How does a small three-helix protein hold on to a surface that is greasy along its middle and charged around its rim? The greasy part calls for closely fitted nonpolar side chains, while the rim calls for opposite charges and hydrogen bonds, and a side chain suited to one may fail in the other. The target here is a tetratricopeptide repeat-domain-containing protein from Jimgerdemannia flammicorona, possibly one domain of it. Repeats of this family are pairs of helices that commonly serve as docking surfaces for other proteins. Every structure and every binding effect described below is computed, not measured in a laboratory.

Target sequence: MSEEQSKYDKAEPLYERVLAIRKKVLGAEHPNTALDLCNLAFLYIGQGEYDQATSFLERALAIFEKVLGSEHQNMTKSLQALAICLRTV

Starting binder, 75 residues: MSEEEKEAIKAEFREWKEANLAIIRIKKRRLRRSRKMSPAARRRMIRLYDRLARIFEEIGVEDVEEYLEELDAAQ

Computed backbone of the complex, before any changes:
Amino acid sequence: MSEEQSKYDKAEPLYERVLAIRKKVLGAEHPNTALDLCNLAFLYIGQGEYDQATSFLERALAIFEKVLGSEHQNMTKSLQALAICLRTV
Amino acid sequence: MSEEEKEAIKAEFREWKEANLAIIRIKKRRLRRSRKMSPAARRRMIRLYDRLARIFEEIGVEDVEEYLEELDAAQ
């Protein structure tokens, strides 16, 4: 197992835990939830698990498309999360 | 918020948007040259970068201006 694979194995359970908590506290359609999904996508990209990675990234992008609509109040946070997501994946 | 402050924010938004679109173009170029993934996985990733670019492109300075006006009205 490479050192890169070992880092991903240790990080994966942490990200999943954070995602579950985030969904409960902030709801499934919050920019921080989308960023959590981007972090999971990045983790799976690093493992070569591209089917799972694209599934998470599709979910993150769907959230961004919704939260950046004209009625959302957190535009600044949403734009920040979008840019972070881009740099992560 | 003053009109001068709003114009500065909109100008900064335009530069930010163009920078992020440029990052997407760079990432797509690198991905097309990569041999680390299957052609099918590469195509899926390119489509997701294209979708990401559309999200950036669809946010206009007009959306930022509307948001700034909503903040003023909420105060």

Which parts of the target matter? Leu57, Leu61, Leu79, Leu82 and Leu86 supply much of the greasy surface. Asp51, Glu58 and Glu65 add negative charge, and Arg87 adds positive charge. The binder meets them mainly with helices 1 and 2, while helix 3 touches the edge near the target's Met75.

What does the variant p.Ile24Val + p.Arg43Glu do? Ile24, in helix 1, packs against the target's Leu86. Arg43, in helix 2, has no steady target contact.

Result: The variant is expected to be a stronger binder, by a plain margin, and becomes the best design so far. Val24 still rests on the target's Leu86, and Glu43 still touches nothing steadily. Elsewhere, the binder's Lys27 gains a hydrogen bond to the backbone of the target's Arg87, and its Arg44 gains one to Thr54. The contacts do not show which replacement matters.

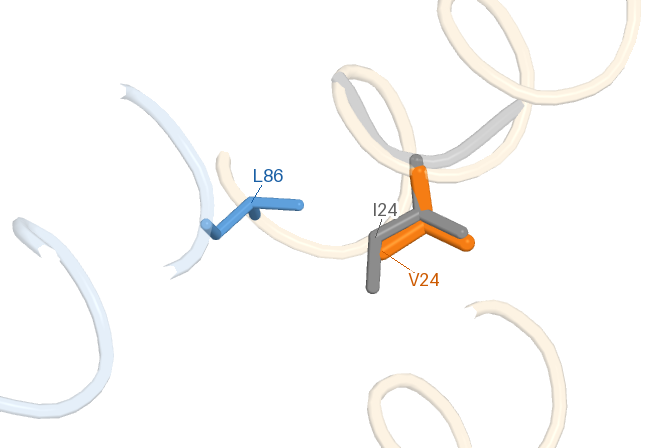
Close-up of p.Ile24Val beside the target's Leu86, with the old side chain gray, the new one orange and the target blue. These views use one predicted model apiece and draw its polar contacts as dashes; the description keeps to bonds found in a majority of the models.

Can an aromatic ring take over from a charged chain in p.Lys27Trp + p.Asp63Gln? Lys27, in helix 1, packs on the target's Leu86 and Arg87 and hydrogen-bonds to their backbone. Asp63, in helix 3, only grazes His72 and Met75.

Result: The pair is predicted to be severely damaging, so the best design so far stays in place. The model gives no reliable placement for this variant, so its new contacts cannot be read. Losing the lysine's hydrogen bonds may contribute.

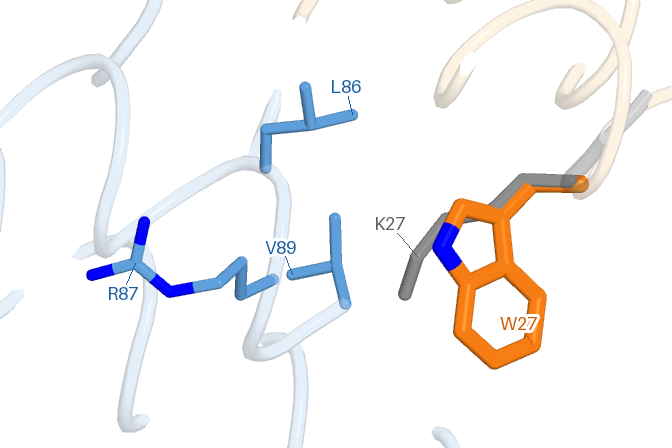
Close-up of p.Lys27Trp, laid onto the earlier design's pose, near the target's Leu86, Arg87 and Val89.

What follows from p.Ala19Asp + p.Met45Phe? Ala19, in helix 1, has no steady target contact. Met45, in helix 2, packs on the target's Thr54.

Result: The modelled interface plainly improves, and this variant is the new best design so far. Phe45 reaches the target's Ile45 and Tyr50 as well as Thr54, while Asp19 remains without a steady contact. The larger aromatic side chain probably covers more of this patch, though the two replacements are not tested apart.

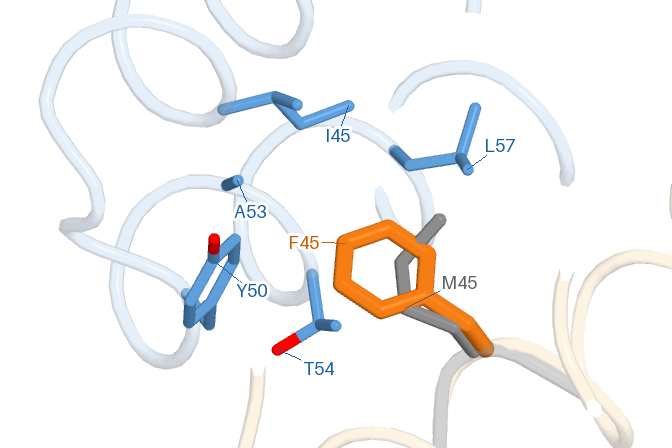
Close-up of p.Met45Phe with the target's Ile45, Tyr50 and Thr54.

How does the greasy core respond to p.Trp16Phe + p.Leu48Tyr? Trp16, in helix 1, packs on the target's Leu79 and Ala83. Leu48, in helix 2, sits against Thr54, Leu57, Glu58 and Leu61.

Result: Predicted affinity is much lower, and the best design so far is kept. Phe16 holds both of its predecessor's contacts. Tyr48 keeps only Leu57 and Leu61, adding a hydrogen bond to the backbone of the target's Cys85. Meanwhile the binder's Val24 and Lys27 lose their packing on Leu86. The bulkier tyrosine may disturb its neighbours, but the smaller ring at 16 could also share the blame.

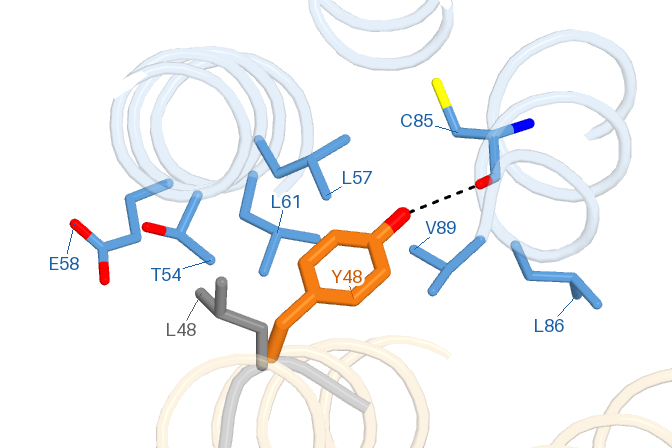
Close-up of p.Leu48Tyr among the target's Leu57, Leu61 and Cys85.

Does the sign of the charge matter in p.Arg44Glu + p.Phe56Ala? Arg44, in helix 2, forms salt bridges with the target's Asp51 and Glu58 and both hydrogen-bonds to and packs on Thr54. Phe56, further along that helix, packs on Leu82 and Leu86.

Result: This is expected to be a far weaker binder, and it is not carried forward. Glu44 still packs on Thr54 but now sits near the like charge of the target's Glu58, and Ala56 makes no steady contact. Repulsion and lost greasy packing are both likely causes, and they cannot be separated here.

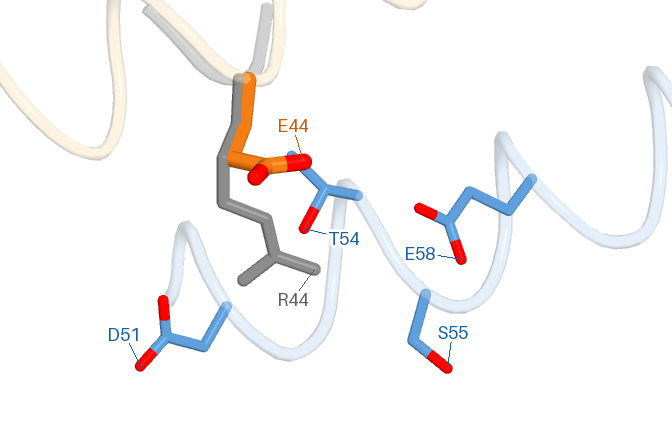
Close-up of p.Arg44Glu with the target's Asp51, Thr54 and Glu58.

What if the edge near helix 3 changes through p.Ile59Met + p.Val64Ser? Ile59, in a loop, packs on the target's Leu68 and Leu79. Val64, in helix 3, makes only slight contact with Met75.

Result: The modelled interface deteriorates plainly, leaving the best design so far unchanged. Met59 retains both leucine contacts, while Ser64 has no steady one. The binder's Glu66 and Glu70 gain contacts with the target's Met75, yet its Ile55 loses Leu61. The contacts do not clearly explain the drop.

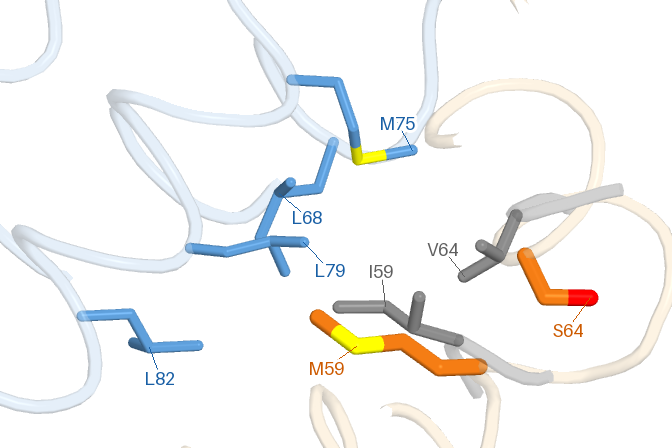
Close-up of p.Ile59Met + p.Val64Ser near the target's Leu68, Met75 and Leu79.

Can added hydrogen-bonding groups help in p.Val24Asn + p.Ala41Tyr? Val24 packs on the target's Leu86 from helix 1. Ala41, in helix 2, packs on Tyr50.

Result: The combination is predicted to be strongly harmful, and the earlier design stands. Asn24 still lies against the target's Leu86, and Tyr41 keeps Tyr50 while adding packing and a hydrogen bond to Asp51. Extra contacts evidently do not rescue the variant; a polar side chain against a leucine is one likely cost.

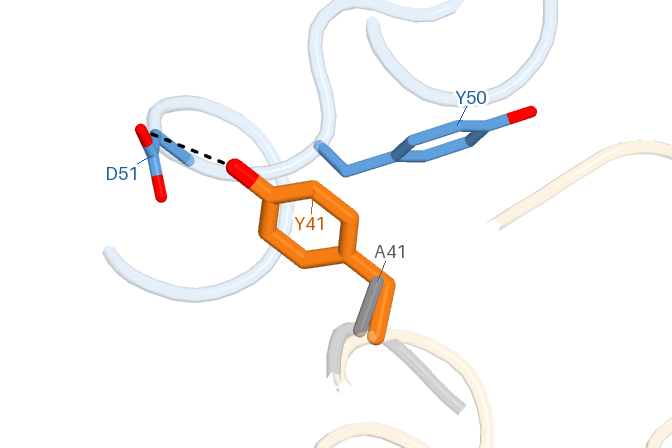
Close-up of p.Ala41Tyr with the target's Tyr50 and Asp51.

What becomes of p.Ile23Asp + p.Phe45Leu? Ile23, in helix 1, packs on the target's Leu86. Phe45, in helix 2, packs on Ile45, Tyr50 and Thr54.

Result: Predicted affinity falls steeply, so the best design so far remains. Asp23 gains a salt bridge to the target's Arg87 but gives up Leu86. Leu45 keeps Thr54 and gains Val89, losing Ile45 and Tyr50. Exchanging greasy contact for charge, and an aromatic ring for a smaller chain, are both plausible costs.

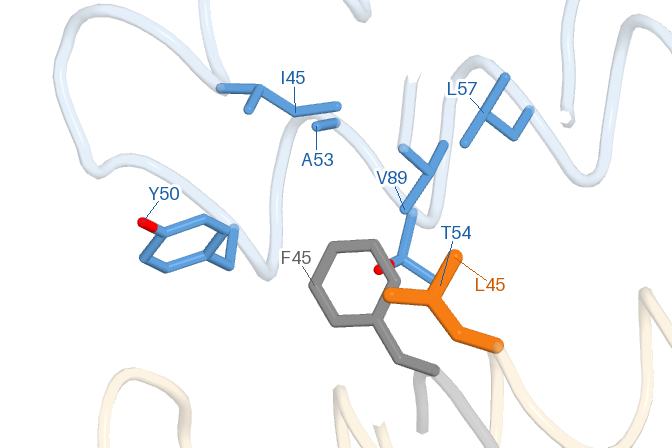
Close-up of p.Phe45Leu near the target's Ile45, Tyr50, Thr54 and Val89.

How does the centre of helix 2 take a ring in p.Leu52Phe + p.Tyr67Gln? Leu52 packs on the target's Leu61, Leu82 and Leu86. Tyr67, in helix 3, packs on His72 and Met75.

Result: The variant is predicted to be plainly advantageous and becomes the best design so far. Phe52 keeps all three leucines and adds the target's Leu57, Cys85 and Val89, whereas Gln67 keeps only Met75. The broad greasy contact of Phe52 is the likelier source of the gain, although the replacements come together.

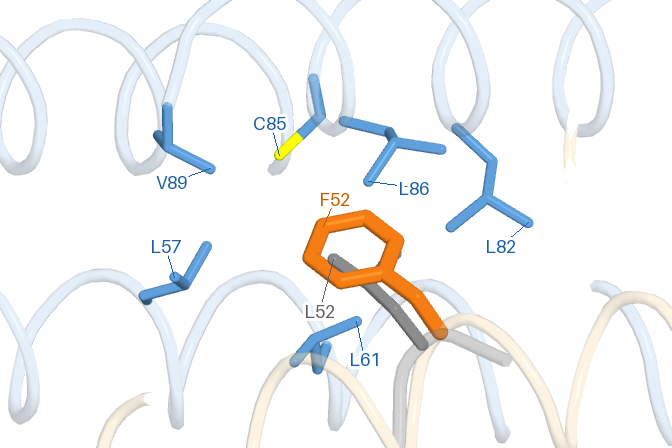
Close-up of p.Leu52Phe among the target's Leu57, Leu61, Leu82, Cys85, Leu86 and Val89.

Is a hydroxyl needed where p.Tyr49Leu + p.Gln67Arg acts? Tyr49, in helix 2, packs on the target's Leu86 and hydrogen-bonds to the backbone of Val89. Gln67, in helix 3, packs on Met75.

Result: It is expected to be a weaker binder, and the best design so far is retained. Leu49 only brushes the target's Leu86 and cannot replace the hydrogen bond, while Arg67 has just slight contact with Met75. The missing hydrogen bond is a reasonable suspect, not a proven one.

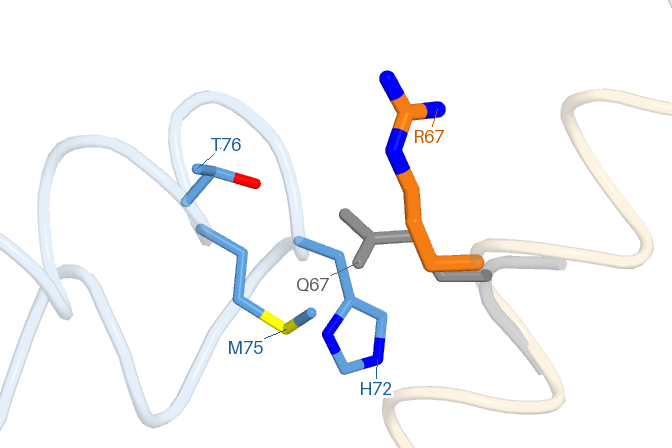
Close-up of p.Gln67Arg near the target's His72, Met75 and Thr76.

How much do the two arginines matter in p.Arg44Lys + p.Arg51Gln? In helix 2, Arg44 pairs with the target's Asp51 and Glu58 and also contacts Thr54. Arg51 packs on Leu61 and pairs with Glu65.

Result: The exchange is predicted to be tolerated, with affinity about level, so the best design so far does not change. Lys44 keeps only its packing on the target's Thr54. Gln51 still packs on Leu61 and replaces the salt bridge with a hydrogen bond to Glu65. Neither replacement places a negative charge beside the acidic rim, which may be why little is lost.

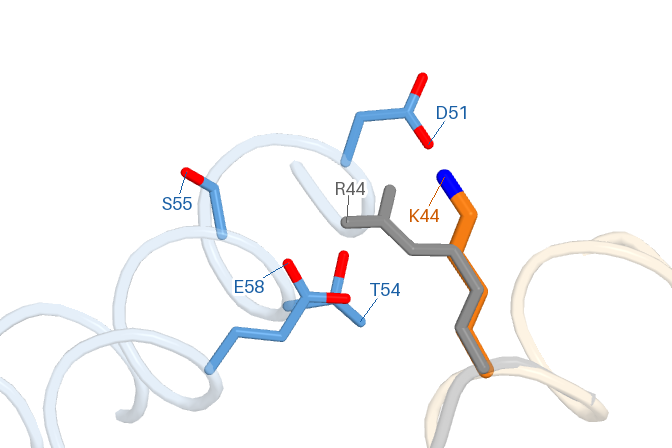
Close-up of p.Arg44Lys with the target's Asp51, Thr54 and Glu58.

What if greasy and polar trade places in p.Arg51Met + p.Ile55Asn? Arg51 packs on the target's Leu61 and pairs with Glu65. Ile55, one turn later in helix 2, packs on Glu65 and Leu82.

Result: The modelled interface is plainly poorer, and this variant is set aside. Met51 keeps Leu61 but not the salt bridge. Asn55 packs on the target's Glu65, Leu68 and Leu82 and hydrogen-bonds to the backbone of Glu65. Methionine's inability to answer the acid's charge may account for part of the loss.

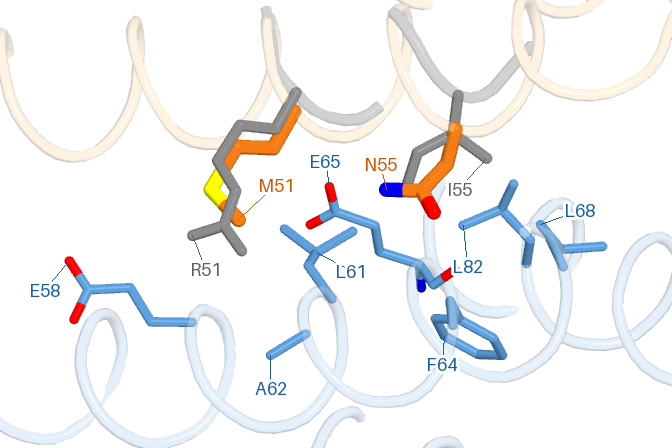
Close-up of p.Arg51Met + p.Ile55Asn with the target's Leu61, Glu65, Leu68 and Leu82.

Does more aromatic surface pay in p.Asn20Phe + p.Phe45Tyr? Asn20, in helix 1, hydrogen-bonds to the target's Arg87. Phe45 packs on Ile45, Tyr50 and Thr54.

Result: This pair is predicted to be very damaging, so nothing is carried forward. Phe20 packs on the target's Ala83, Leu86 and Arg87 but loses the hydrogen bond. Tyr45 keeps Ile45 and gains Leu57, yet loses Tyr50 and Thr54. The added hydroxyl may suit this patch poorly, though either replacement could be responsible.

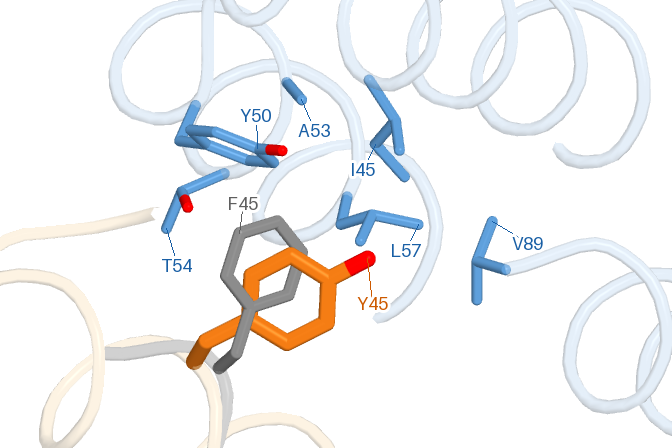
Close-up of p.Phe45Tyr near the target's Ile45, Tyr50, Thr54 and Leu57.

Does the loop accept a ring in p.Met37Phe + p.Glu66Ala? Met37 packs on the target's Tyr50. Glu66, in helix 3, has no steady target contact.

Result: The variant is predicted to be harmless, neither clearly better nor worse, and the best design so far stays. Phe37 still packs on the target's Tyr50, and Ala66 remains uninvolved. One nonpolar side chain seems able to stand in for the other.

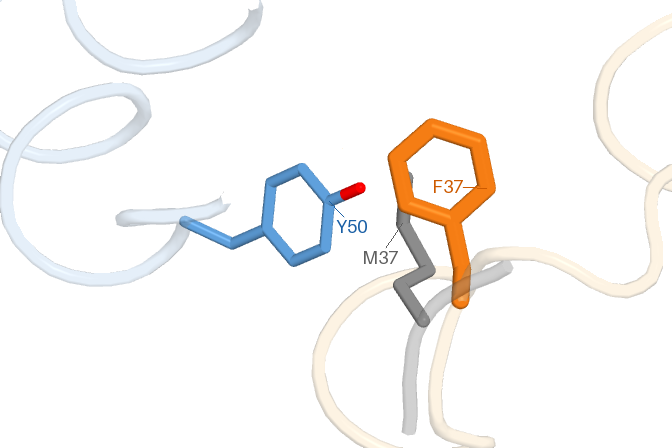
Close-up of p.Met37Phe beside the target's Tyr50.

Can a flexible chain replace a ring in p.Lys36Glu + p.Phe56Met? Lys36, in the loop, scarcely meets the target's Tyr50. Phe56, in helix 2, packs on Leu82 and Leu86.

Result: Predicted affinity is essentially unchanged, so the existing best design is kept. Glu36 makes the same faint contact, and Met56 touches the target's Leu82 and Leu86 only lightly. Methionine's nonpolar character may be enough at this position.

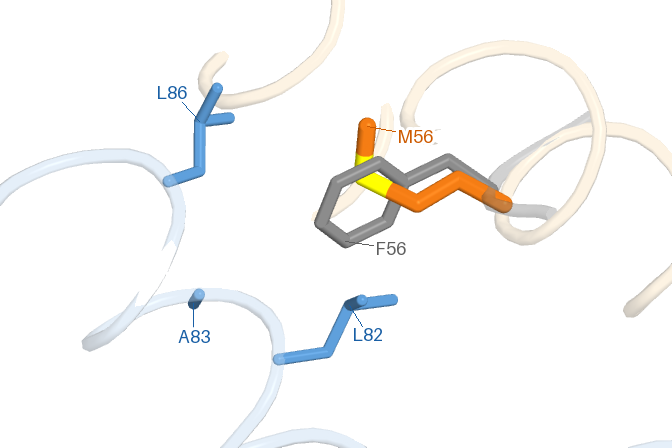
Close-up of p.Phe56Met with the target's Leu82 and Leu86.

What does p.Arg51Glu + p.Phe52Tyr do to two neighbours in helix 2? Arg51 packs on the target's Leu61 and pairs with Glu65. Phe52 covers Leu57, Leu61, Leu82, Cys85, Leu86 and Val89.

Result: It is expected to be a much weaker binder, and the best design so far holds. Glu51 still packs on Leu61 but faces the like charge of the target's Glu65. Tyr52 loses Leu57 and Val89. Charge repulsion is a likely contributor, even though the binder's Arg54 gains a salt bridge to Glu65.

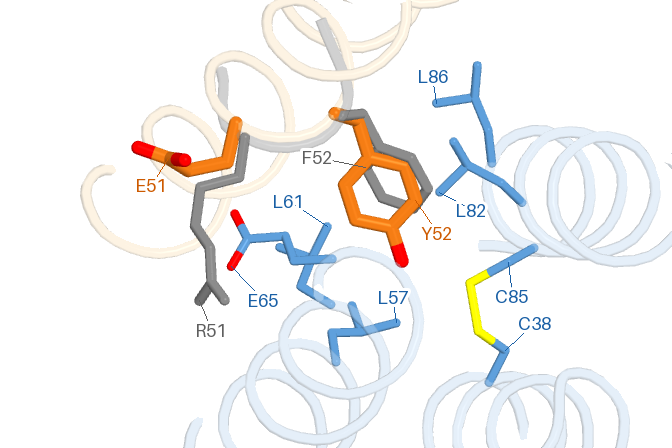
Close-up of p.Arg51Glu + p.Phe52Tyr with the target's Leu57, Leu61, Glu65, Leu82 and Leu86.

Do two rings at the loops change the picture in p.Met37Phe + p.Ile59Phe? Met37 packs on the target's Tyr50, and Ile59 packs on Leu68 and Leu79.

Result: The pair is predicted to be tolerated, with no clear change, and it does not displace the best design so far. Phe37 keeps Tyr50, and Phe59 keeps both leucines while adding the target's Met75. The binder's Phe56 loses Leu86, which may offset that gain.

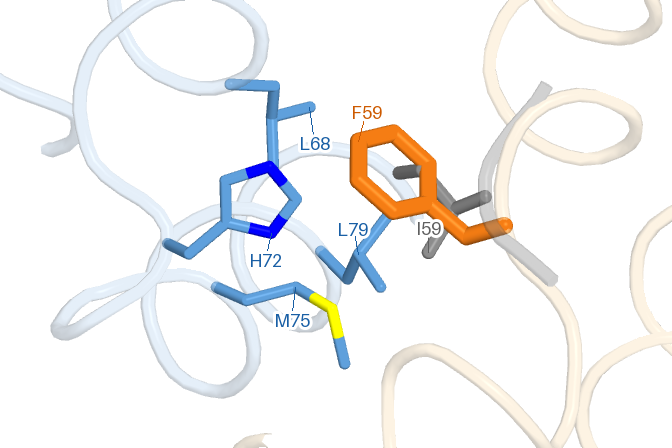
Close-up of p.Ile59Phe near the target's Leu68, Met75 and Leu79.

Which design comes out on top? It is the one formed by p.Leu52Phe + p.Tyr67Gln, which also carries p.Ile24Val, p.Arg43Glu, p.Ala19Asp and p.Met45Phe. It is predicted to bind far more strongly than the starting design.

Final binder: MSEEEKEAIKAEFREWKEDNLAIVRIKKRRLRRSRKMSPAARERFIRLYDRFARIFEEIGVEDVEEQLEELDAAQ

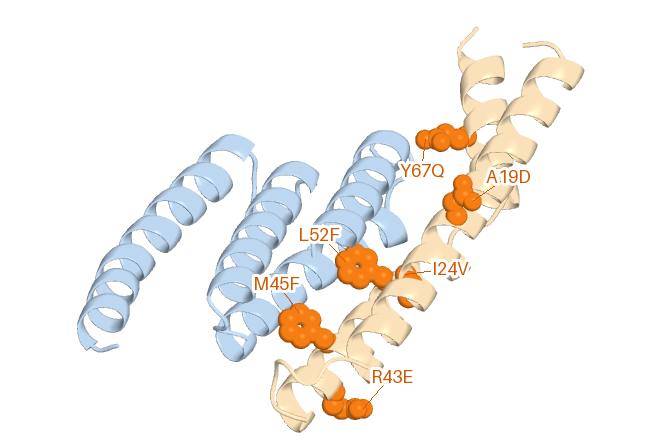
The whole final complex, with the target pale blue, the binder pale orange and the side chains that differ from the start shown as orange spheres.

What, then, does this target want from a binder? The predictions favor a greasy centre on helix 2, with phenylalanine at 45 and 52 and leucine at 48. Tyrosine appears in a far weaker variant at each of these three positions, always alongside another replacement. On helix 1, they favor tryptophan at 16, isoleucine at 23 and a small nonpolar side chain at 24, where valine does well and asparagine appears in a far weaker pair. They also favor keeping Asn20, Lys27 and Tyr49, whose side chains hydrogen-bond at the target's Leu86 to Val89 end.

Facing the target's acids, position 44 wants a positive charge, from arginine or lysine. Position 51 accepts arginine or glutamine, while methionine and especially glutamate belong to weaker variants. Position 56 accepts phenylalanine or methionine, position 37 methionine or phenylalanine, and position 59 isoleucine or phenylalanine. Isoleucine at 55 remains the safer choice.

What is best avoided? Acidic side chains beside the target's Asp51, Glu58 and Glu65, and polar replacements against its leucines, even when they bring a new hydrogen bond or salt bridge. Because every variant pairs two replacements, these single-position lessons remain inferences.